Scientist: A phenylalanine sits in a loop near the start of our target, a DUF7041 domain-containing protein from Entelegynae spiders, and our helical minibinder leans on it.

The target sequence is: MTQSVEDISFVSRVVVKIPPVWKTNIPPWLKQCETAFSLARITNDETKFSHLIANIDSETLEHVSDIILNLPVTDKYLTLKNRLTSEFQDTETQQIKKTTV

The starting binder is: SKEKLLKILRRLKRMMQEFVKRYGKPIKDSRIVRILITVVMRMIDNLEEKLERNPNVDEEEIEEEIEAVITIVIYVIKLFKRKYKKKKKD

In silico complex, binder last:
Amino acid sequence: MTQSVEDISFVSRVVVKIPPVWKTNIPPWLKQCETAFSLARITNDETKFSHLIANIDSETLEHVSDIILNLPVTDKYLTLKNRLTSEFQDTETQQIKKTTV
Amino acid sequence: SKEKLLKILRRLKRMMQEFVKRYGKPIKDSRIVRILITVVMRMIDNLEEKLERNPNVDEEEIEEEIEAVITIVIYVIKLFKRKYKKKKKD
Repeated sequence: MTQSVEDISFVSRVVVKIPPVWKTNIPPWLKQCETAFSLARITNDETKFSHLIANIDSETLEHVSDIILNLPVTDKYLTLKNRLTSEFQDTETQQIKKTTV
Repeated sequence: SKEKLLKILRRLKRMMQEFVKRYGKPIKDSRIVRILITVVMRMIDNLEEKLERNPNVDEEEIEEEIEAVITIVIYVIKLFKRKYKKKKKD
């Protein structure tokens, strides 16, 4: 079955290589994903989202299943990225977010 | 061309439908597999609509999205095989 699906691929000229999710280290893993998107010249939000889904394990997918089922029309990648980040950070929008100087 | 892209999307959809038919109950028993199949089918439908309804669609973007959808399809099949492959042998 996977071979039949691979037989219809015609755009595999661009390979997006991202590792399976690091459940204990999601922020660095997301940086690797974003580097891979940049190297592959992937800018489309929906396409980035699809690649994330393909590389997240089933346990992690369970934690975000609500947004996957109720996917917004826009900002699909950003929505998933923010959810994954918050699942592993108890600090809200972190010390990074502060009063603008 | 749009016609070629539509044929690919319809072939993917048929393959997913046949996958669901072939494995029926084991697929229904896995919540995450059901969710992924639902998402894939929705992605395919949305891409078909873009190609059919938008004369100015960027075919290169559609091709990139199709490749990403294919990646998800492969992932869901592998995930299902991990969960239920051994069951049918005995």

Colleague: That is the target's F10. Bear in mind that every structure and every effect on binding here is computed, not measured. Each round alters the binder's best version so far, the template, and is compared with it.

Scientist: We begin with E64->Q + E65->D on helix 3. E64 grazes the target's I42 and T47, and E65 lies near the like charge of its E46. What happens?

Colleague: Predicted affinity decreases, so the template stays. Q64 rests on the target's I42 and D65 hydrogen-bonds to its T47, but helix 1 loses contact with F10, which may outweigh both.

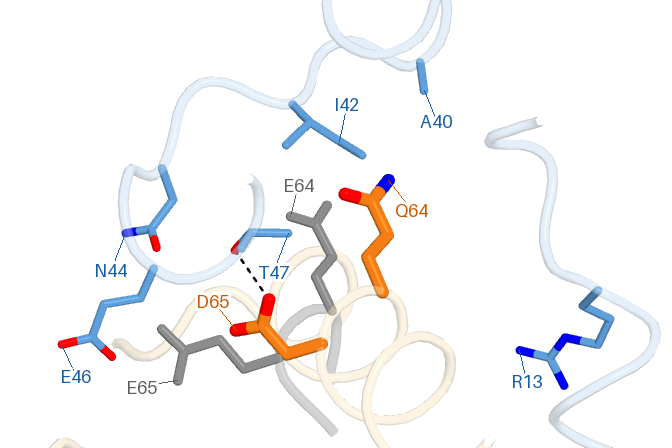
E64->Q + E65->D near the target's I42, E46 and T47, with old side chains gray, new ones orange and target residues blue. Each close-up shows one of several predicted models, with close polar atoms joined by dashes; the discussion ignores those that don't recur across predictions.

Scientist: What about F19->K + L36->M? F19 touches the target's M1, and L36 its L61.

Colleague: A large predicted loss. M36 reaches the target's I53 as well as L61, but K19 finds no steady partner, and the binder's R31 loses its salt bridge to E62. Replacing an aromatic ring with a charge may be the costlier part.

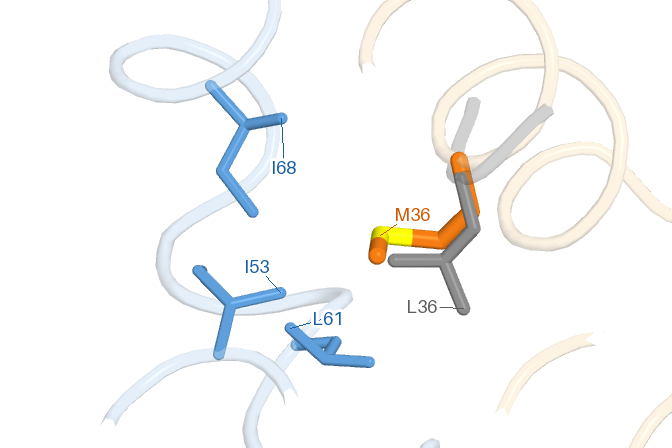
L36->M with the target's I53, L61 and I68.

Scientist: Next is M15->W + I70->V. M15 lies against the target's S4, V5 and I8, while I70 only brushes the latter two.

Colleague: The modelled interface is essentially unchanged, and the template stands. W15 meets the target's D7 and I8, and V70 its V11. This end of the target seems to trade one set of contacts for another.

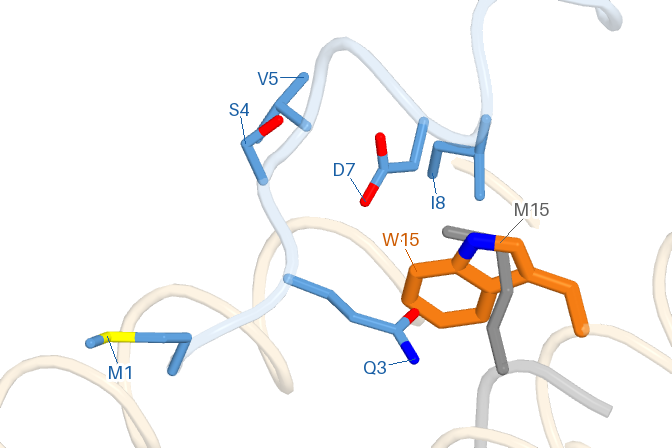
M15->W beside the target's S4, V5, D7 and I8.

Scientist: And I32->Y + E65->K? I32 rests on the target's L61, and E65 is still near its E46.

Colleague: By the model, that is far less likely to bind. No reliable pose emerges, so contacts cannot explain it. Tyrosine may be too bulky there, though the lysine could equally be responsible.

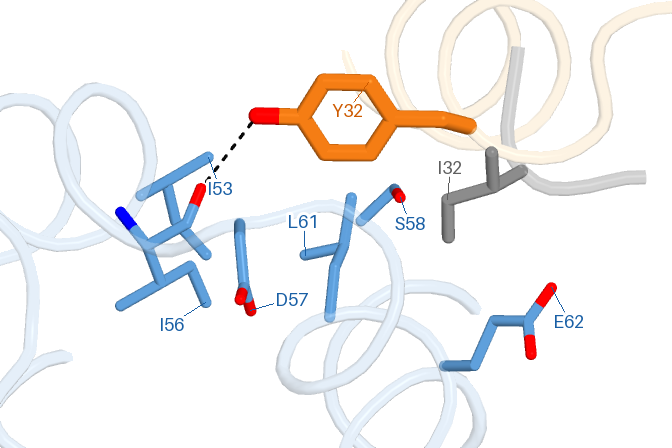
I32->Y near the target's S58, L61 and E62.

Scientist: Take E67->P + A68->M. E67 skims the target's loop from V11 to V14, and A68 sits against its H51.

Colleague: The modelled interface deteriorates sharply, with no dependable pose. Proline lacks the backbone hydrogen a helix needs, and methionine may not fit where alanine does.

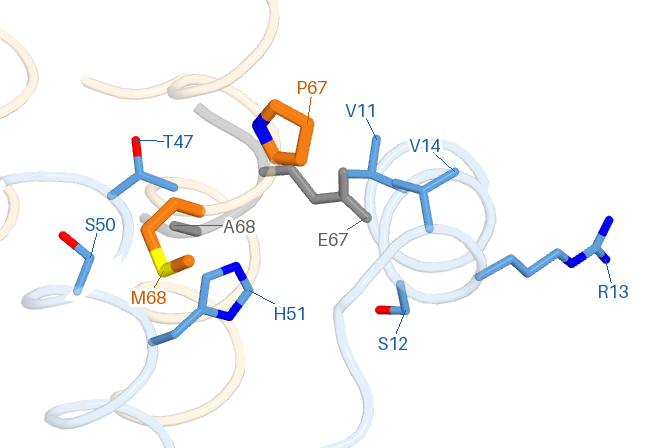
E67->P + A68->M near the target's R13, T47 and H51.

Scientist: Then L5->N + E65->D, where L5 touches the target's F10 and E65 neighbours its E46?

Colleague: Predicted affinity falls steeply, and the model cannot settle on a placement. Asparagine is a poor substitute for leucine against an aromatic ring, and aspartate favors helices less than glutamate, so either could contribute.

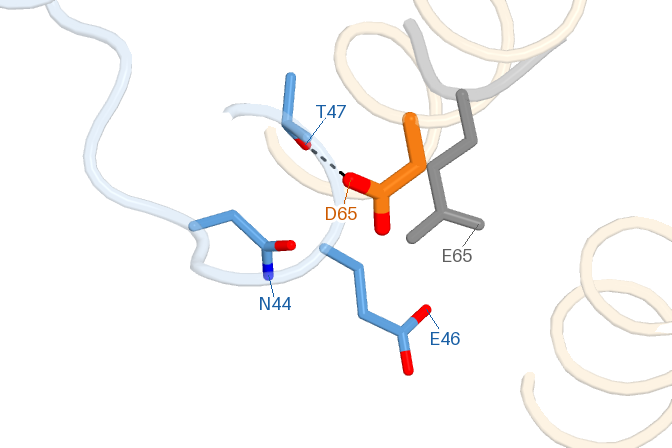
E65->D with the target's N44, E46 and T47.

Scientist: How about V39->Y + E63->R? V39 contacts the target's I68, and E63 its F10.

Colleague: A predicted gain, and this becomes the template. Y39 spreads over the target's F49, I68 and L71 and hydrogen-bonds to E46 and S50, while R63 has no lasting contact. A ring with a hydroxyl plausibly suits this greasy patch with a polar rim, although the changes are not tested separately.

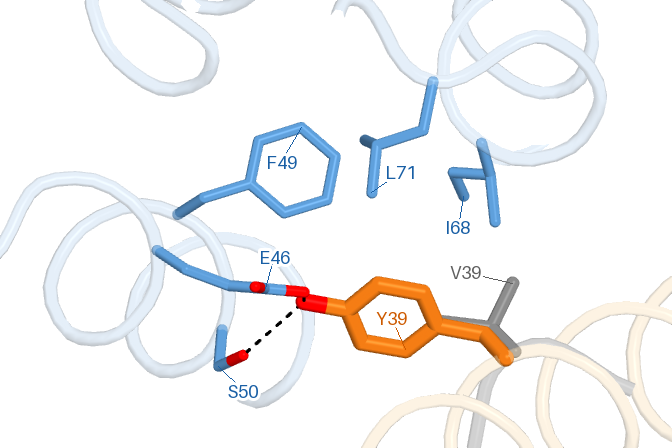
V39->Y among the target's E46, F49, S50, I68 and L71.

Scientist: Now L12->A + I72->V. L12 touches the target's I8, and I72 its S50.

Colleague: The modelled interface improves, and both changes carry forward. A12 hardly reaches the target's I8, but V72 meets both S50 and I53. The binder's Y39 also gains I53, while giving up its bond to E46. The smaller valine may let the helices seat more closely.

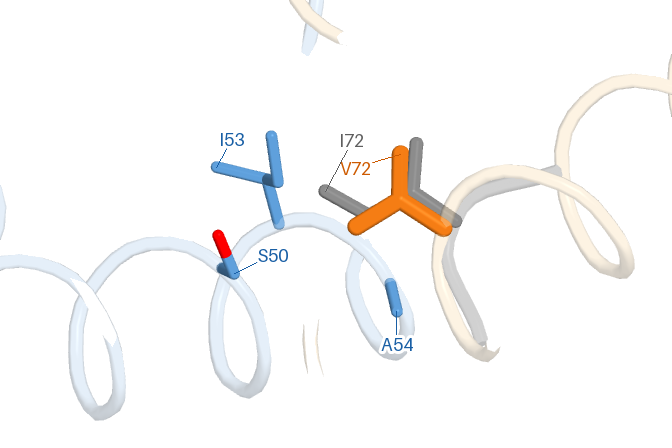
I72->V with the target's S50, I53 and A54.

Scientist: What of I35->F + E65->K? I35 lies on the target's I68 and L69, and E65 remains near its E46.

Colleague: That brings a heavy predicted loss. F35 adds the target's L71, but K65 forms no salt bridge with E46, only grazing N44 and T47. The binder's R31 loses its bonds to E62 and S65, and Y39 its bond to S50, so the larger ring may displace helix 2.

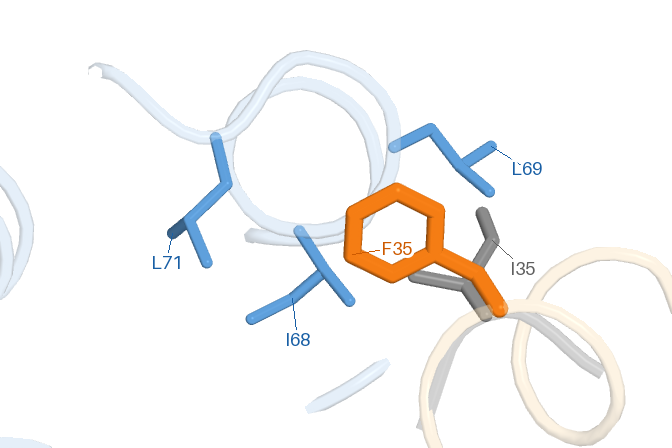
I35->F with the target's I68, L69 and L71, the old binder laid onto the new pose.

Scientist: Consider I8->E + E65->Y. The binder's I8 now touches the target's V11, and E65 is beside its E46.

Colleague: Predicted affinity holds about level, so neither is kept. E8 lies against the target's F10 and V11, and Y65 hydrogen-bonds to its N44. But the binder's E61 loses its own bond to N44 and A68 leaves H51, so the effects may cancel.

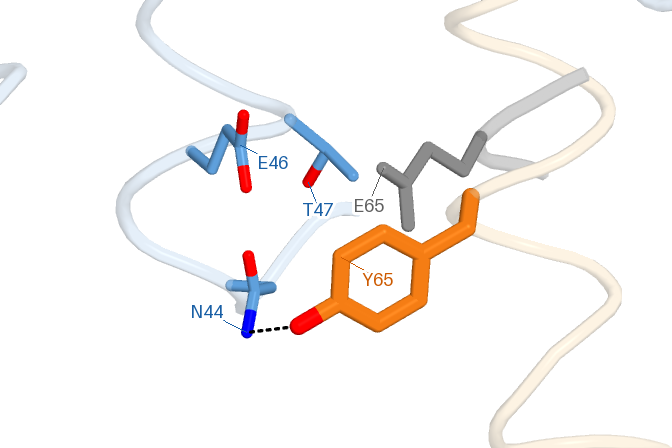
E65->Y near the target's N44, E46 and T47.

Scientist: And A68->T + L79->T? A68 sits against the target's T47 and H51, and L79 against its S58.

Colleague: The model makes this much less likely to bind. T68 retains only the target's T47, T79 scarcely reaches S58, and the binder's Y39 and V72 both lose I53. A branched side chain at 68 may prop the surfaces apart.

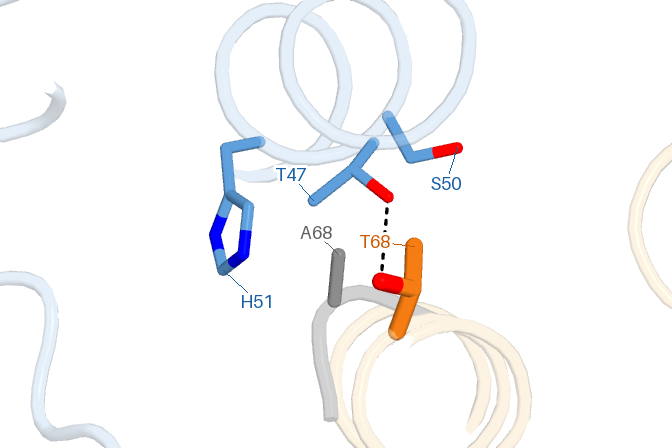
A68->T with the target's T47, S50 and H51.

Scientist: Suppose we take A68->L + V69->I. A68 has those same partners, and V69 just brushes the target's S50.

Colleague: Predicted affinity drops a long way. L68 touches the target's T47, S50 and H51, and I69 nothing consistently, while the binder's R31 loses its salt bridge and Y39 loses I53. Every larger residue tried at 68 accompanies a large predicted loss, suggesting tight space, though each comes with another change.

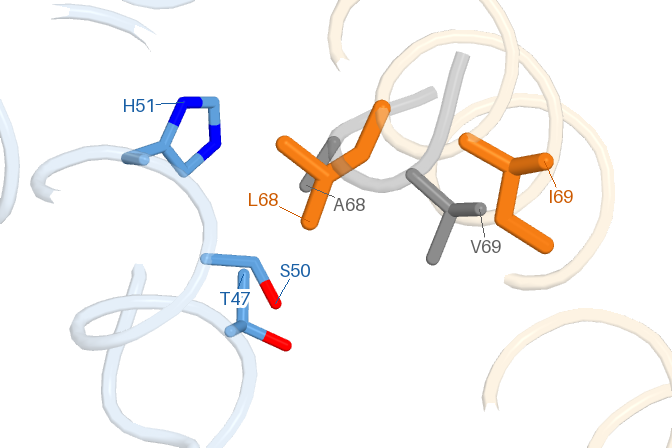
A68->L + V69->I near the target's T47, S50 and H51.

Scientist: Next, I32->R + I74->N. I32 contacts the target's L61 and E62, and I74 its S9.

Colleague: The modelled interface deteriorates. R32 lies along the target's S58 and L61 without pairing with E62, N74 has no stable partner, and the binder's Y75 loses L61. Giving up these hydrophobic side chains probably loosens the packing.

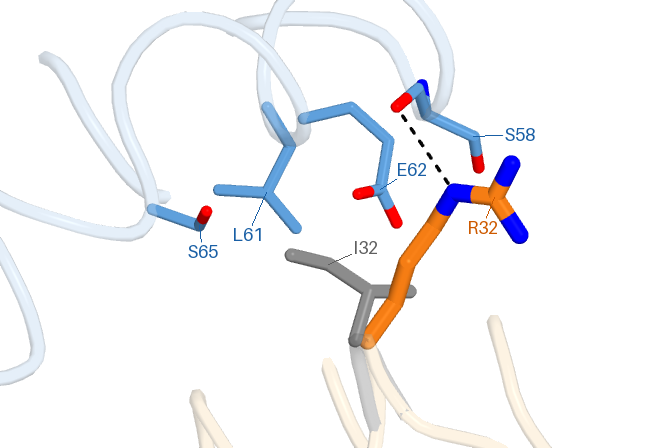
I32->R with the target's S58, L61, E62 and S65.

Scientist: What about A12->M + K50->P? A12 barely reaches the target's I8, and K50 barely reaches its E46.

Colleague: There is no appreciable predicted difference, and the template stays. M12 restores packing on the target's I8, and P50 makes no steady contact. That packing seems to matter little, and the contacts do not explain why a helical proline is tolerated.

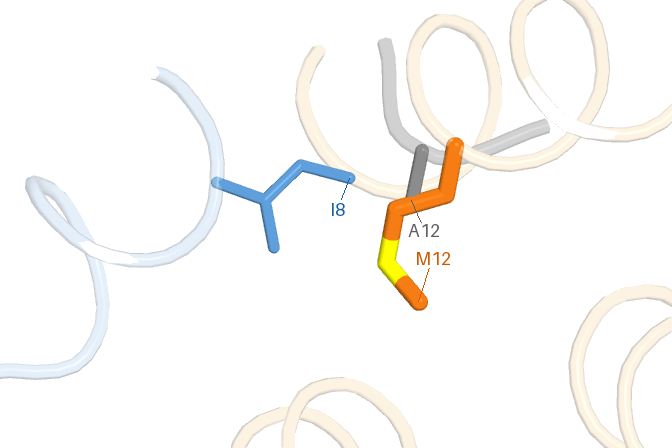
A12->M beside the target's I8.

Scientist: Then I8->R + V73->I. The binder's I8 rests on the target's V11, and V73 on the target's I8.

Colleague: Predicted affinity increases, giving a new template. R8 hydrogen-bonds to the backbone of the target's V11 and lies along R13 despite their like charges, while I73 has no regular contact. The binder's E67 gains a bond to the R13 backbone, and Y75 gains I53. Holding the loop by its backbone may be what helps.

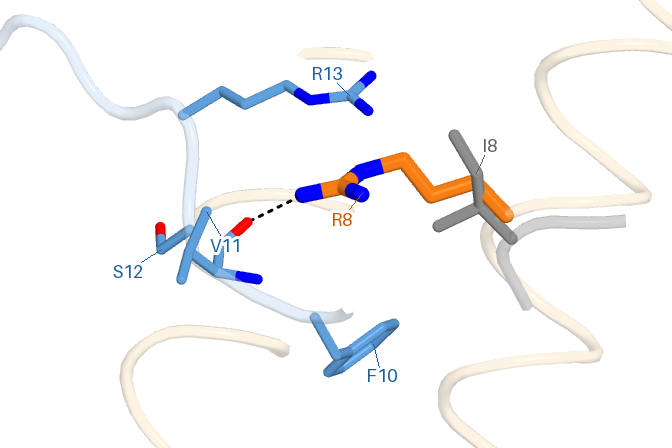
I8->R with the target's F10, V11, S12 and R13.

Scientist: How does E67->D + Y75->N fare? E67 hydrogen-bonds with the target's S12 and R13. Y75 covers its I53 and A54 and bonds to the I56 backbone.

Colleague: It is less likely to bind, by the model. D67 merely grazes the target's V14, and N75 keeps A54, bonding to its backbone, but misses I53 and I56. Both replacements look too short for the original contacts.

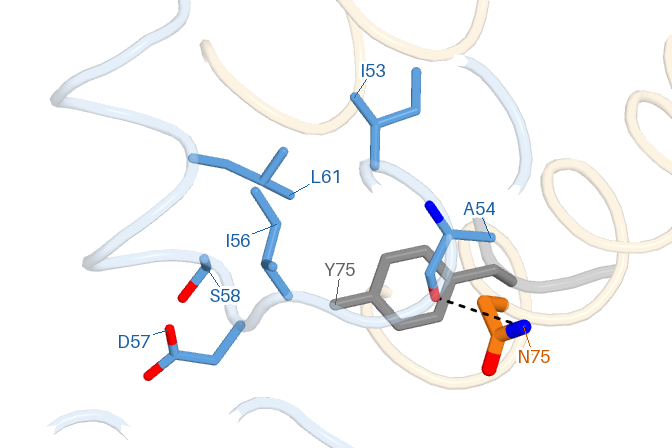
Y75->N near the target's I53, A54 and I56.

Scientist: And N46->R + E65->N? The binder's N46 has no steady partner, and E65 lies against the target's E46.

Colleague: The modelled interface comes out much the same, so neither is adopted. R46 forms a salt bridge with the target's E46 and N65 hydrogen-bonds to it, but R46 also approaches the target's positive K76, which may offset the benefit.

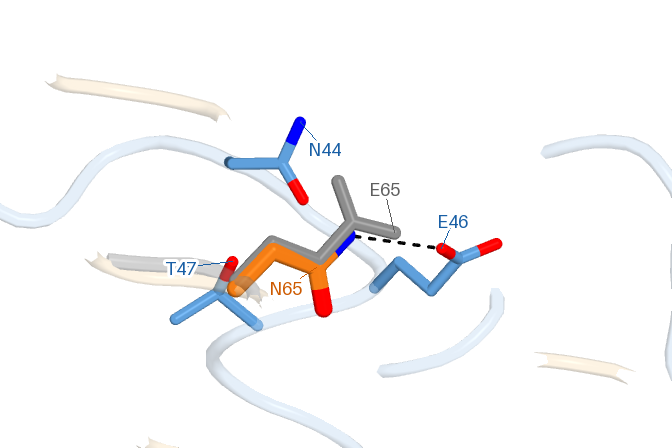
E65->N with the target's N44, E46 and T47.

Scientist: Which design is best overall?

Colleague: The one carrying V39->Y + E63->R, L12->A + I72->V and I8->R + V73->I. Its modelled interface is confident, and it represents a large predicted gain over the start.

Its sequence is: SKEKLLKRLRRAKRMMQEFVKRYGKPIKDSRIVRILITYVMRMIDNLEEKLERNPNVDEEEIREEIEAVITVIIYVIKLFKRKYKKKKKD

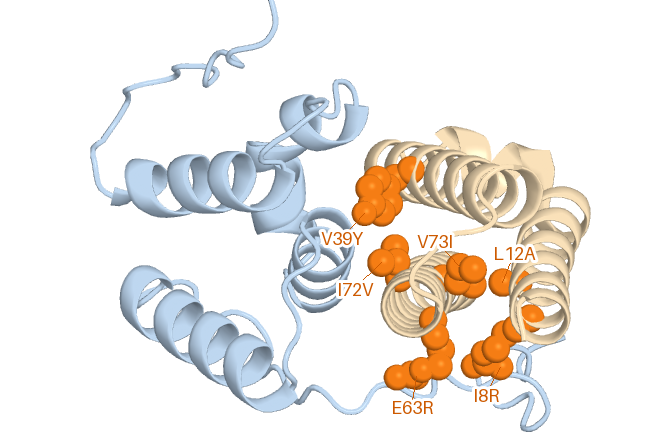
The final complex, with the target pale blue, the binder pale orange and side chains that differ from the start as orange spheres.

Scientist: So what does this target want from a binder?

Colleague: The predictions favor a hydrophobic centre with polar anchors, bearing in mind that the changes all come in pairs. On the binder, that means tyrosine at 39 over the target's F49, I53, I68 and L71, and tyrosine at 75 over I53 and A54. Around them go isoleucines at 32 and 35 against the target's L61, I68 and L69, with small residues, alanine at 68 and valine at 72, facing its T47 to I53 stretch.

At the edges, they favor the binder's R31 pairing with the target's E62, and R8 and E67 holding the backbone of its loop, while M15, I70 and I74 cover F10 and V11. They disfavor extra bulk at binder positions 32, 35 and 68, and shorter residues or proline in place of E67 and Y75. At 65, neutral residues appear tolerated, but aspartate and lysine occur only with predicted losses, so removing the like charge beside the target's E46 brings no evident reward.